# Designing a nanobody against an archaeal ZPR1-type protein

The target is an archaeal zinc finger ZPR1-type domain-containing protein.

Target sequence: MKERCPICGAESELEFLPYEIPHFGEALFFTAVCPLCGFRSADLMLLAGEGESGERSGRGRRCEFEISSVRDLNARVVRSSFGRIEIPELGVSVEPRRGEAFISTVEGVLKRVEKVVKMLSRNARNEEKKRAEAVLKRLEKIKSGEGEEKVTLIIDDPTGNSAIIGVS

Starting nanobody, numbered sequentially along the chain: QLQLVESGGGLVQAGGSMRLSCAASGTYDFMAMGWHRQAPGKQRELVAKIDLDIPSYDDSVKGRFTISRDNTKNTVYLQMNSLKVEDTAVYYCAASNEAFGEFDYWGQGTQVTVSS

The two are predicted to dock like this:
């Protein structure tokens, strides 16, 4: 299957990759890399009726996961291109973007949130910049295990094709 | 703090074989692991990676190098056969928390020298 690169218009070949999510079930990952400019596009669908977790909350629109220790950073995260990312305690959210589905870990998602906060802070006024810097410090402490702060990672996905799978 | 530790490098004659190993410290469960190399005066280049258990290789090493991974020990291996002098480089282990994403974690490198 072919589609056009949104950056340069070159034709790209769409690849389909099945992925078995441990303790949850199977997902189908769609990826395309533009041969001309290197732009990567991805999306993802959770497959029903396979594995022990075919009735998991991944069918629902909202996935919530408490991050309370460094071990939680290893939890697997699958997010379709329709999944909105939120961490309410930090007051941050990342809107969905076409072609930005991913398979990652909680730590990888926190790194994505950090990139967004850094990007927004570049154009921020003094008070907004201070708030962004404080969020970045809190995120770094959470990733390192320093401190006692617990936060909730939320993925709100109207397609039901996102999930957060705990480590045990 | 996470460390990627390479081992297995050294001196080998052209046509020979060598196996590199890389182990991650800690309990991280990486989505991808791989190997890059940097020859003197050249830019660092991807040699091989395993991403979602799918291996891929640079054209210059296809058929000669094999990447494999032991997910239970968070260890990646590079079996290098039919080595050539142009394979001489520092080889770096790398890892990512994200499938098909950028490598965020890097080892310090191990020297591989192929003599003619």
């Amino acid at each position: 299957m072919k589609e056009r690169c949104p950056i340069c218009g070159a034709e790209s070949e769409l690849e389909f990759l099945p992925y078995e999510i441990p303790h949850f079930g199977e997902a189908l990952f769609f990826t395309a890399v533009c041969p001309l400019c290197g732009f990567r596009s991805a999306d993802l669908m959770l497959l029903a009726g396979e594995g022990e977790s075919g009735e998991r909350s991944g069918r629902g629109r909202r996935c919530e996961f408490e991050i309370s220790s460094v071990r939680d950073l290893n939890a697997r995260v699958v997010r379709s291109s329709f999944g909105r990312i939120e961490i309410p305690e930090l007051g941050v959210s990342v809107e969905p973007r076409r072609g930005e589905a991913f398979i990652s870990t909680v730590e990888g998602v926190l790194k994505r949130v950090e990139k967004v906060v850094k990007m927004l802070s570049r154009n921020a006024r003094n008070e907004e910049k201070k708030r962004a810097e404080a969020v970045l410090k809190r995120l770094e402490k959470i990733k390192s295990g320093e401190g006692e702060e617990k936060v909730t990672l939320i993925i709100d996905d109207p397609t039901g094709n996102s999930a957060i799978i705990g480590v045990s | 703090q996470l460390q990627l530790v390479e081992s297995g490098g050294g001196l080998v004659q052209a046509g020979g074989s060598m196996r590199l190993s890389c182990a991650a410290s800690g309990t991280y469960d990486f989505m991808a692991m791989g190997w890059h190399r940097q020859a003197p005066g050249k830019q660092r280049e991807l040699v091989a990676k395993i991403d979602l258990d799918i291996p891929s290789y640079d054209d210059s090493v296809k058929g000669r190098f094999t990447i494999s991974r032991d997910n239970t020990k968070n260890t990646v291996y590079l079996q290098m056969n039919s080595l050539k002098v142009e394979d001489t480089a520092v080889y770096y282990c790398a890892a990512s928390n994200e499938a098909f994403g950028e490598f965020d974690y890097w080892g310090q490198g191990t020297q591989v020298t192929v003599s003619s």

All structures and binding effects described here are computed, not measured.

## Around target N74, S104 and R112

Binder M31 rests against target R76 and S104, while binder A99 shares a backbone hydrogen bond with target I103. What does M31P+A99Q do?

Prediction: The mutant scores below the starting design. Glutamine keeps the backbone bond and reaches target F29 and F102, but proline loses target R76. Added contacts alone evidently do not guarantee a gain.

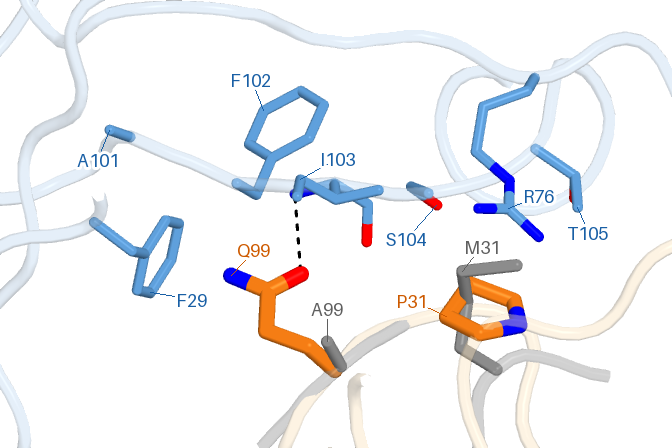
M31P+A99Q near target F29, R76, I103 and S104, with old side chains gray, new ones orange and target residues blue. The close-ups each come from a single predicted structure, whose polar contacts are dashed; the text follows the consensus of the predictions, so the two can differ.

Binder D29 touches target N74 and forms a salt bridge with target R76. Binder E98 lies against target F102 and S104 and pairs with target R112. How does D29K+E98Y fare?

Prediction: It is expected to reduce affinity sharply, and no reliable bound arrangement emerges. Removing both acidic partners of the arginines, while placing a positive charge near one, is a plausible cause.

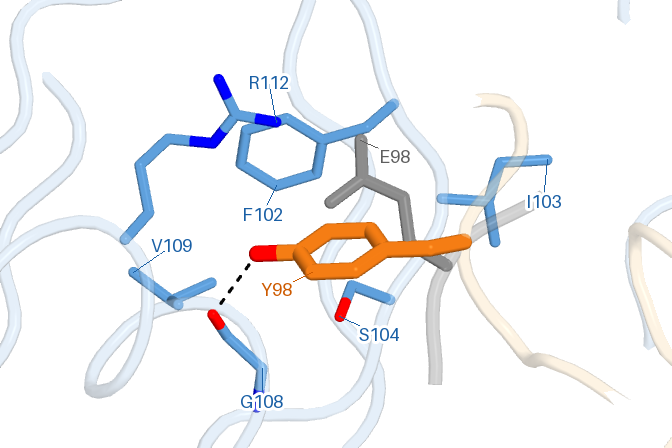
E98Y with target F102, S104 and R112.

What about M31L+E98D, which changes the methionine beside target R76 and S104 and shortens the acid paired with target R112?

Prediction: This pair is expected to enhance affinity and becomes the running best. Leucine adds contact with target I103 and T105, while aspartate keeps the salt bridge and hydrogen-bonds to target S104. A closer local fit may outweigh losses elsewhere, including binder D29's salt bridge.

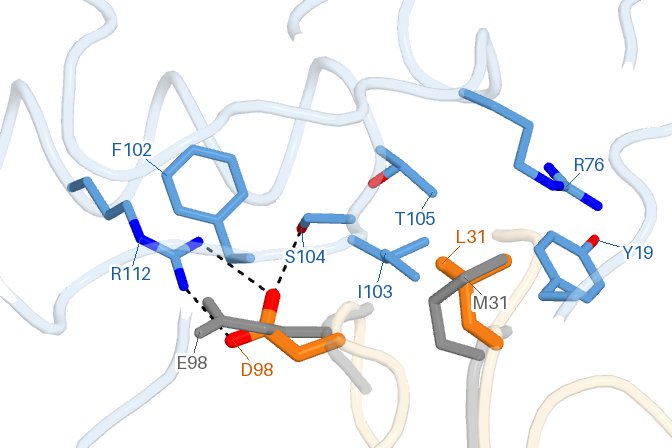
M31L+E98D among target R76, I103, S104, T105 and R112.

The backbone of binder T27 bonds to target N74, and binder D98 now holds target S104 and R112. What follows from T27N+D98H?

Prediction: The change is computed to be unfavorable. The bonds to target N74 and S104 persist, but histidine makes no salt bridge, which is the likeliest cost.

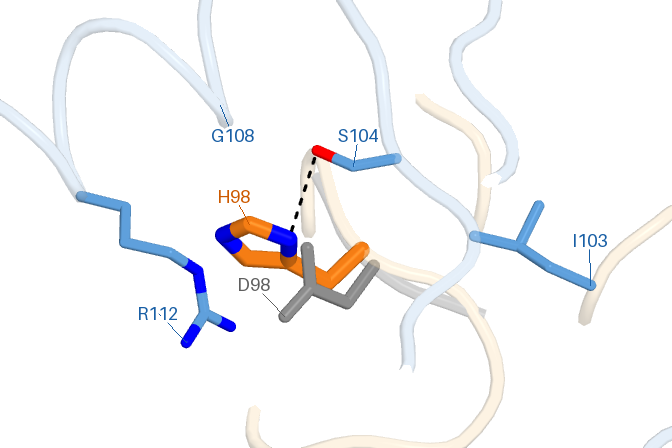
D98H beside target S104, G108 and R112.

With binder D29 against target N74 and binder D98 engaging target S104 and R112, where does D29T+D98G land?

Prediction: It scores far below the running best. Threonine adds a hydrogen bond to target N74, but glycine only grazes target I103 and S104. Losing the acid at 98, and perhaps loosening the loop, probably outweighs the new bond.

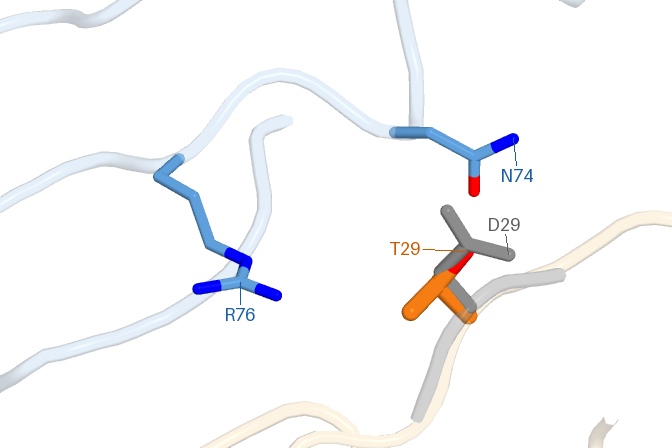
D29T near target N74 and R76.

## From the target's strands to K111

Binder F100 sits on target L17, F29 and I103, its backbone bonded to target R40. Binder G101 brushes that arginine, and binder D104 pairs with target K111. What is the effect of F100D+G101A+D104I?

Prediction: Affinity is expected to fall. The new aspartate forms a salt bridge with target R40, but alanine finds no lasting contact and isoleucine cannot pair with the lysine. The new bridge may not repay the loss of the old one and of an aromatic ring on a hydrophobic patch.

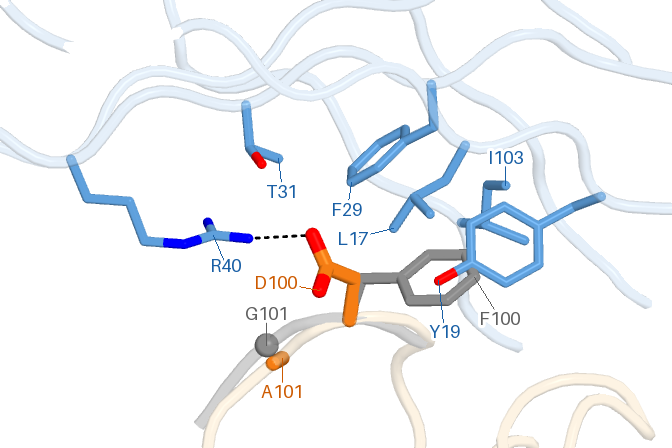
F100D+G101A near target L17, Y19, F29 and R40.

Binder N97 and Y105 both hydrogen-bond to target K111. How does the interface respond to N97D+Y105F?

Prediction: The mutant scores below the running best. Aspartate gains a salt bridge to the lysine, while phenylalanine, lacking the hydroxyl, scarcely reaches it. The cost could lie in that lost bond or in stripping water from a charge at 97.

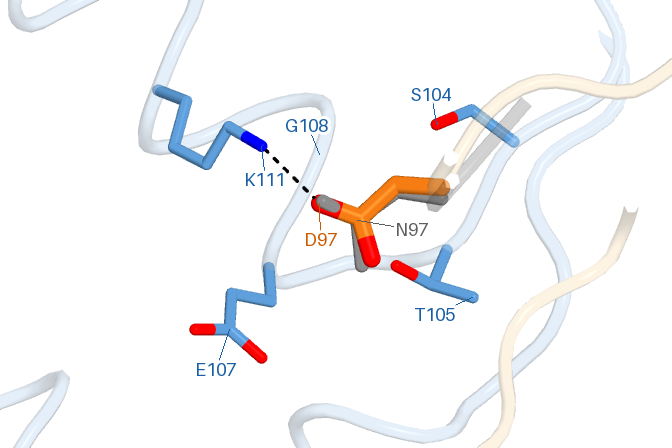
N97D beside target S104, G108 and K111.

Binder L52 touches target Y19, binder D98 holds target S104 and R112, and binder Y105 bonds to target K111. What comes of L52I+D98Y+Y105W?

Prediction: The combination is computed to be unfavorable, and the nanobody docks differently. Isoleucine spans target L17, Y19 and F29, tryptophan meets target G108 and K111, and tyrosine hydrogen-bonds to target R112. The missing salt bridge is again a suspect, though the shift clouds the interpretation.

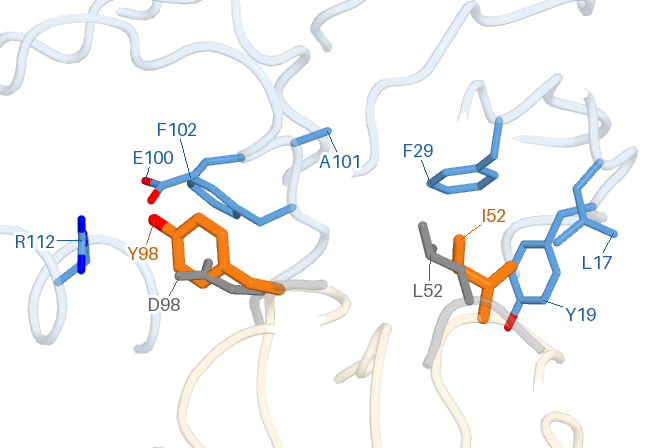
L52I+D98Y near target Y19, F29, F102 and R112, with the old binder overlaid on the new pose.

## Around the target's E107 helix

Binder Y28 leans on target E107, and binder L31 covers target R76 and I103 through T105. Binder N97 contacts target S104, G108 and K111. What does Y28S+L31P+N97L bring?

Prediction: The mutant scores above the running best and replaces it. Serine hydrogen-bonds to target E107, and proline retains target S104 and T105. Leucine keeps the backbone bond to target S104 and lies along target E107, G108 and K111. Glycine leaves room on a helix surface, and glutamate and lysine have nonpolar stems, so leucine may fit well here, though no single substitution can take the credit.

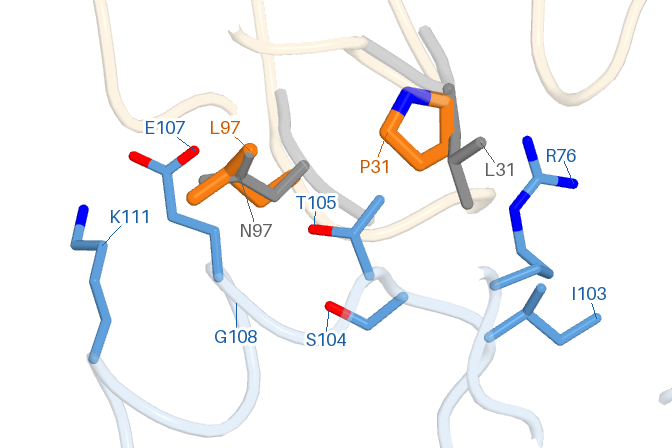
L31P+N97L against target S104, T105, E107, G108 and K111.

Binder S28 now bonds to target E107, binder P31 touches target S104 and T105, and binder F100 contacts target L17, F29 and R40. How does S28Y+P31E+F100Y compare?

Prediction: A large drop in affinity is expected. Binder Y28 still bonds to target E107, and glutamate pairs with target R76, but binder Y100 lacks the backbone bond to target R40. That loss, or a charge in the snug site at 31, may be responsible.

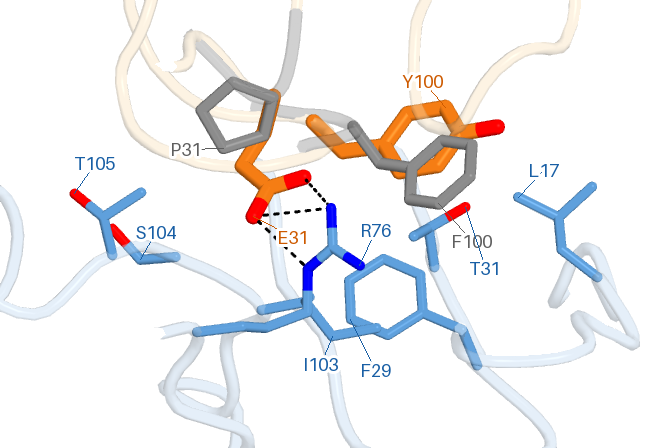
P31E+F100Y with target L17, F29, R76 and S104.

What happens with S28Y+L97Q, which replaces the serine bonded to target E107 and the leucine lying along that helix?

Prediction: It is computed to be strongly unfavorable. Glutamine hydrogen-bonds to target T105 and E107 but loses contact with target K111, and tyrosine only skims the surface. The new bonds apparently cannot replace leucine's packing and serine's bond together.

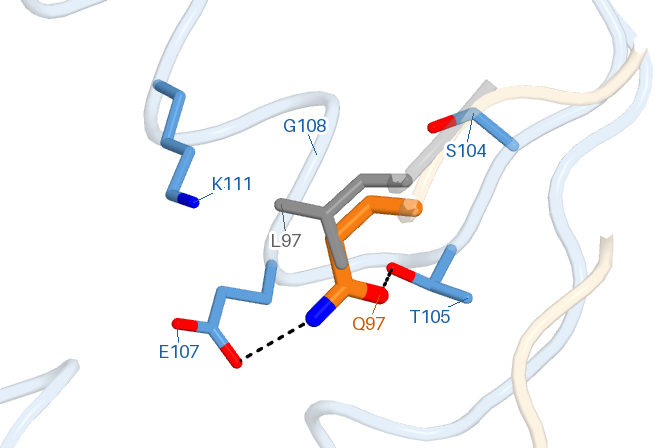
L97Q beside target T105, E107, G108 and K111.

## Across the CDR1 and CDR3 contacts

Binder D29 rests on target N74, and binder F100 on target L17 and F29. Their backbones bond to target N74 and R40, respectively. Where does D29Q+F100Y stand?

Prediction: It is expected to enhance affinity, and both substitutions are carried forward. The two positions keep the same contacts, which therefore do not explain the gain.

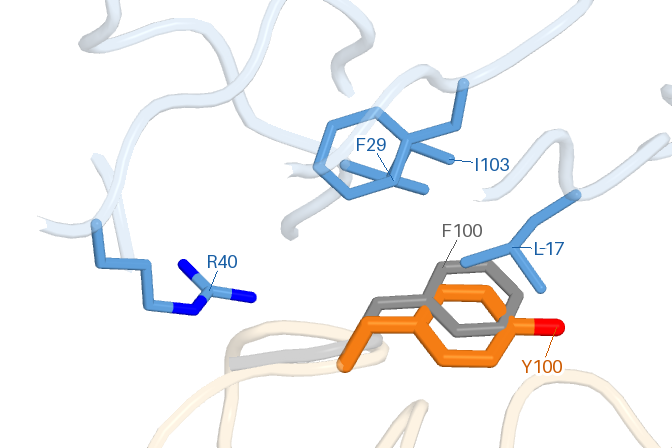
F100Y with target L17, F29, R40 and I103.

Binder S28 and L97 both meet target E107, and binder Y105 bonds to target K111. What should we expect of S28N+L97Y+Y105E?

Prediction: This mutant scores below the running best. Asparagine and tyrosine both hydrogen-bond to target E107, and the helix packing remains. Glutamate hardly contacts target K111 despite its opposite charge, so the lost bond at binder position 105 is a plausible cause.

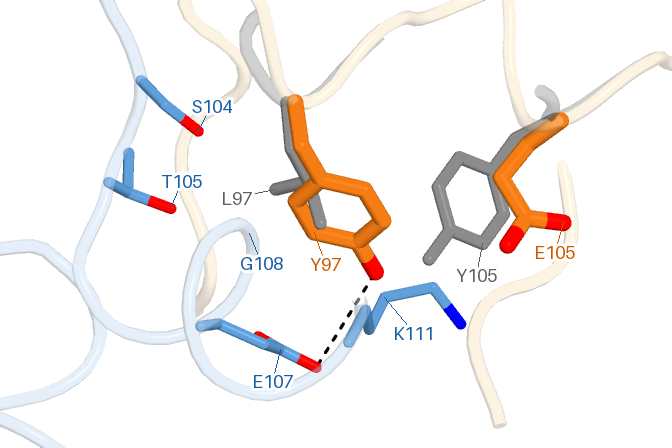
L97Y+Y105E near target E107, G108 and K111.

Binder Q29 contacts target N74, binder L97 lines the target's E107 helix, and binder A99 pairs backbones with target I103. What results from Q29L+L97D+A99L?

Prediction: The set is expected to reduce affinity greatly. The nanobody sits differently, with binder L29 on target P22, binder L99 on target A42, and binder D97 taking over the backbone bond to target I103. These side chains together may be incompatible with the earlier fit.

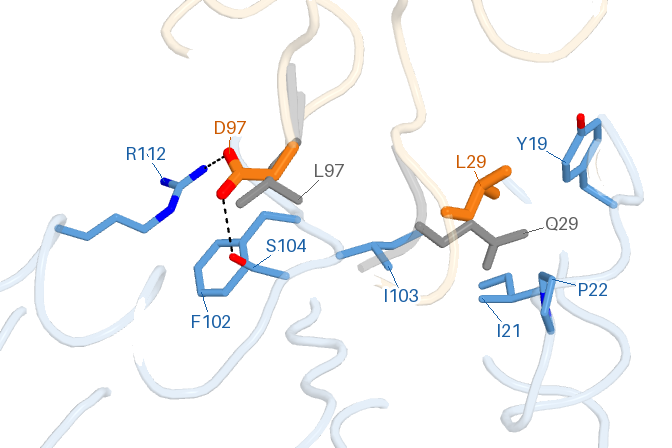
Q29L+L97D near target P22, I103 and S104, with the old binder overlaid on the new pose.

Binder Q29 lies against target N74, and binder Y100 against target L17 and F29. How does Q29F+Y100F fare?

Prediction: It scores far below the running best. Binder F29 keeps its backbone bond but turns to target R76 and T105, while contacts at 100 are unchanged. A ring in the polar surroundings of 29 may be the problem, although the lost hydroxyl at 100 could contribute.

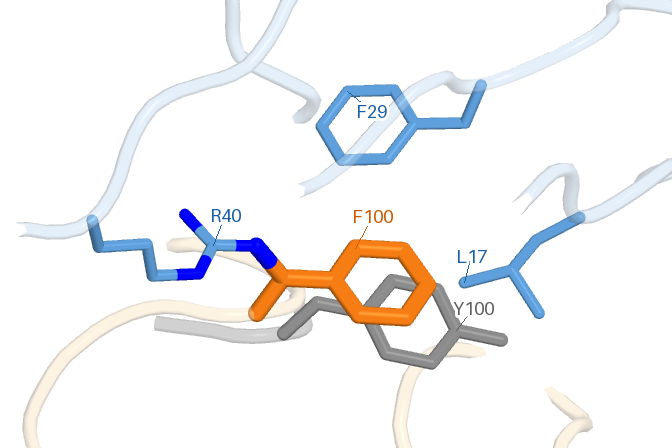
Y100F beside target L17, F29 and R40.

## What the target wants from a binder

The best design overall carries Y28S+D29Q+M31P+N97L+E98D+F100Y. It scores far above the starting nanobody, and its interface is modelled with confidence.

Final sequence: QLQLVESGGGLVQAGGSMRLSCAASGTSQFPAMGWHRQAPGKQRELVAKIDLDIPSYDDSVKGRFTISRDNTKNTVYLQMNSLKVEDTAVYYCAASLDAYGEFDYWGQGTQVTVSS

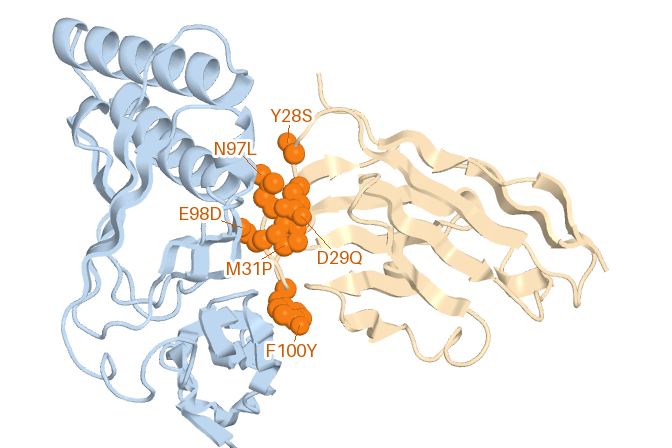
The final complex, with the target pale blue, the binder pale orange and the substituted side chains as orange spheres.

The predictions favor an interface centred on binder positions 97 to 100 in CDR3. Leucine at 97 lies along the target's helix, aspartate at 98 joins target S104 and R112, alanine at 99 pairs backbones with target I103, and an aromatic ring at 100 covers target L17 and F29. Binder Y105 adds a hydrogen bond to target K111, and binder L52 covers target Y19 and I103.

In CDR1, they favor a small hydrogen-bonding residue at 28 facing target E107, glutamine at 29 beside target N74, and a nonpolar residue such as proline or leucine at 31.

They argue against removing the acid at 98 or the tyrosine at 105, placing acids at 31, 97 or 100, and putting bulky hydrophobic side chains at 29. Because every mutant combines substitutions, these preferences are inferred and may depend on context: P31 and Y100 each appear in both favorable and unfavorable versions of the binder.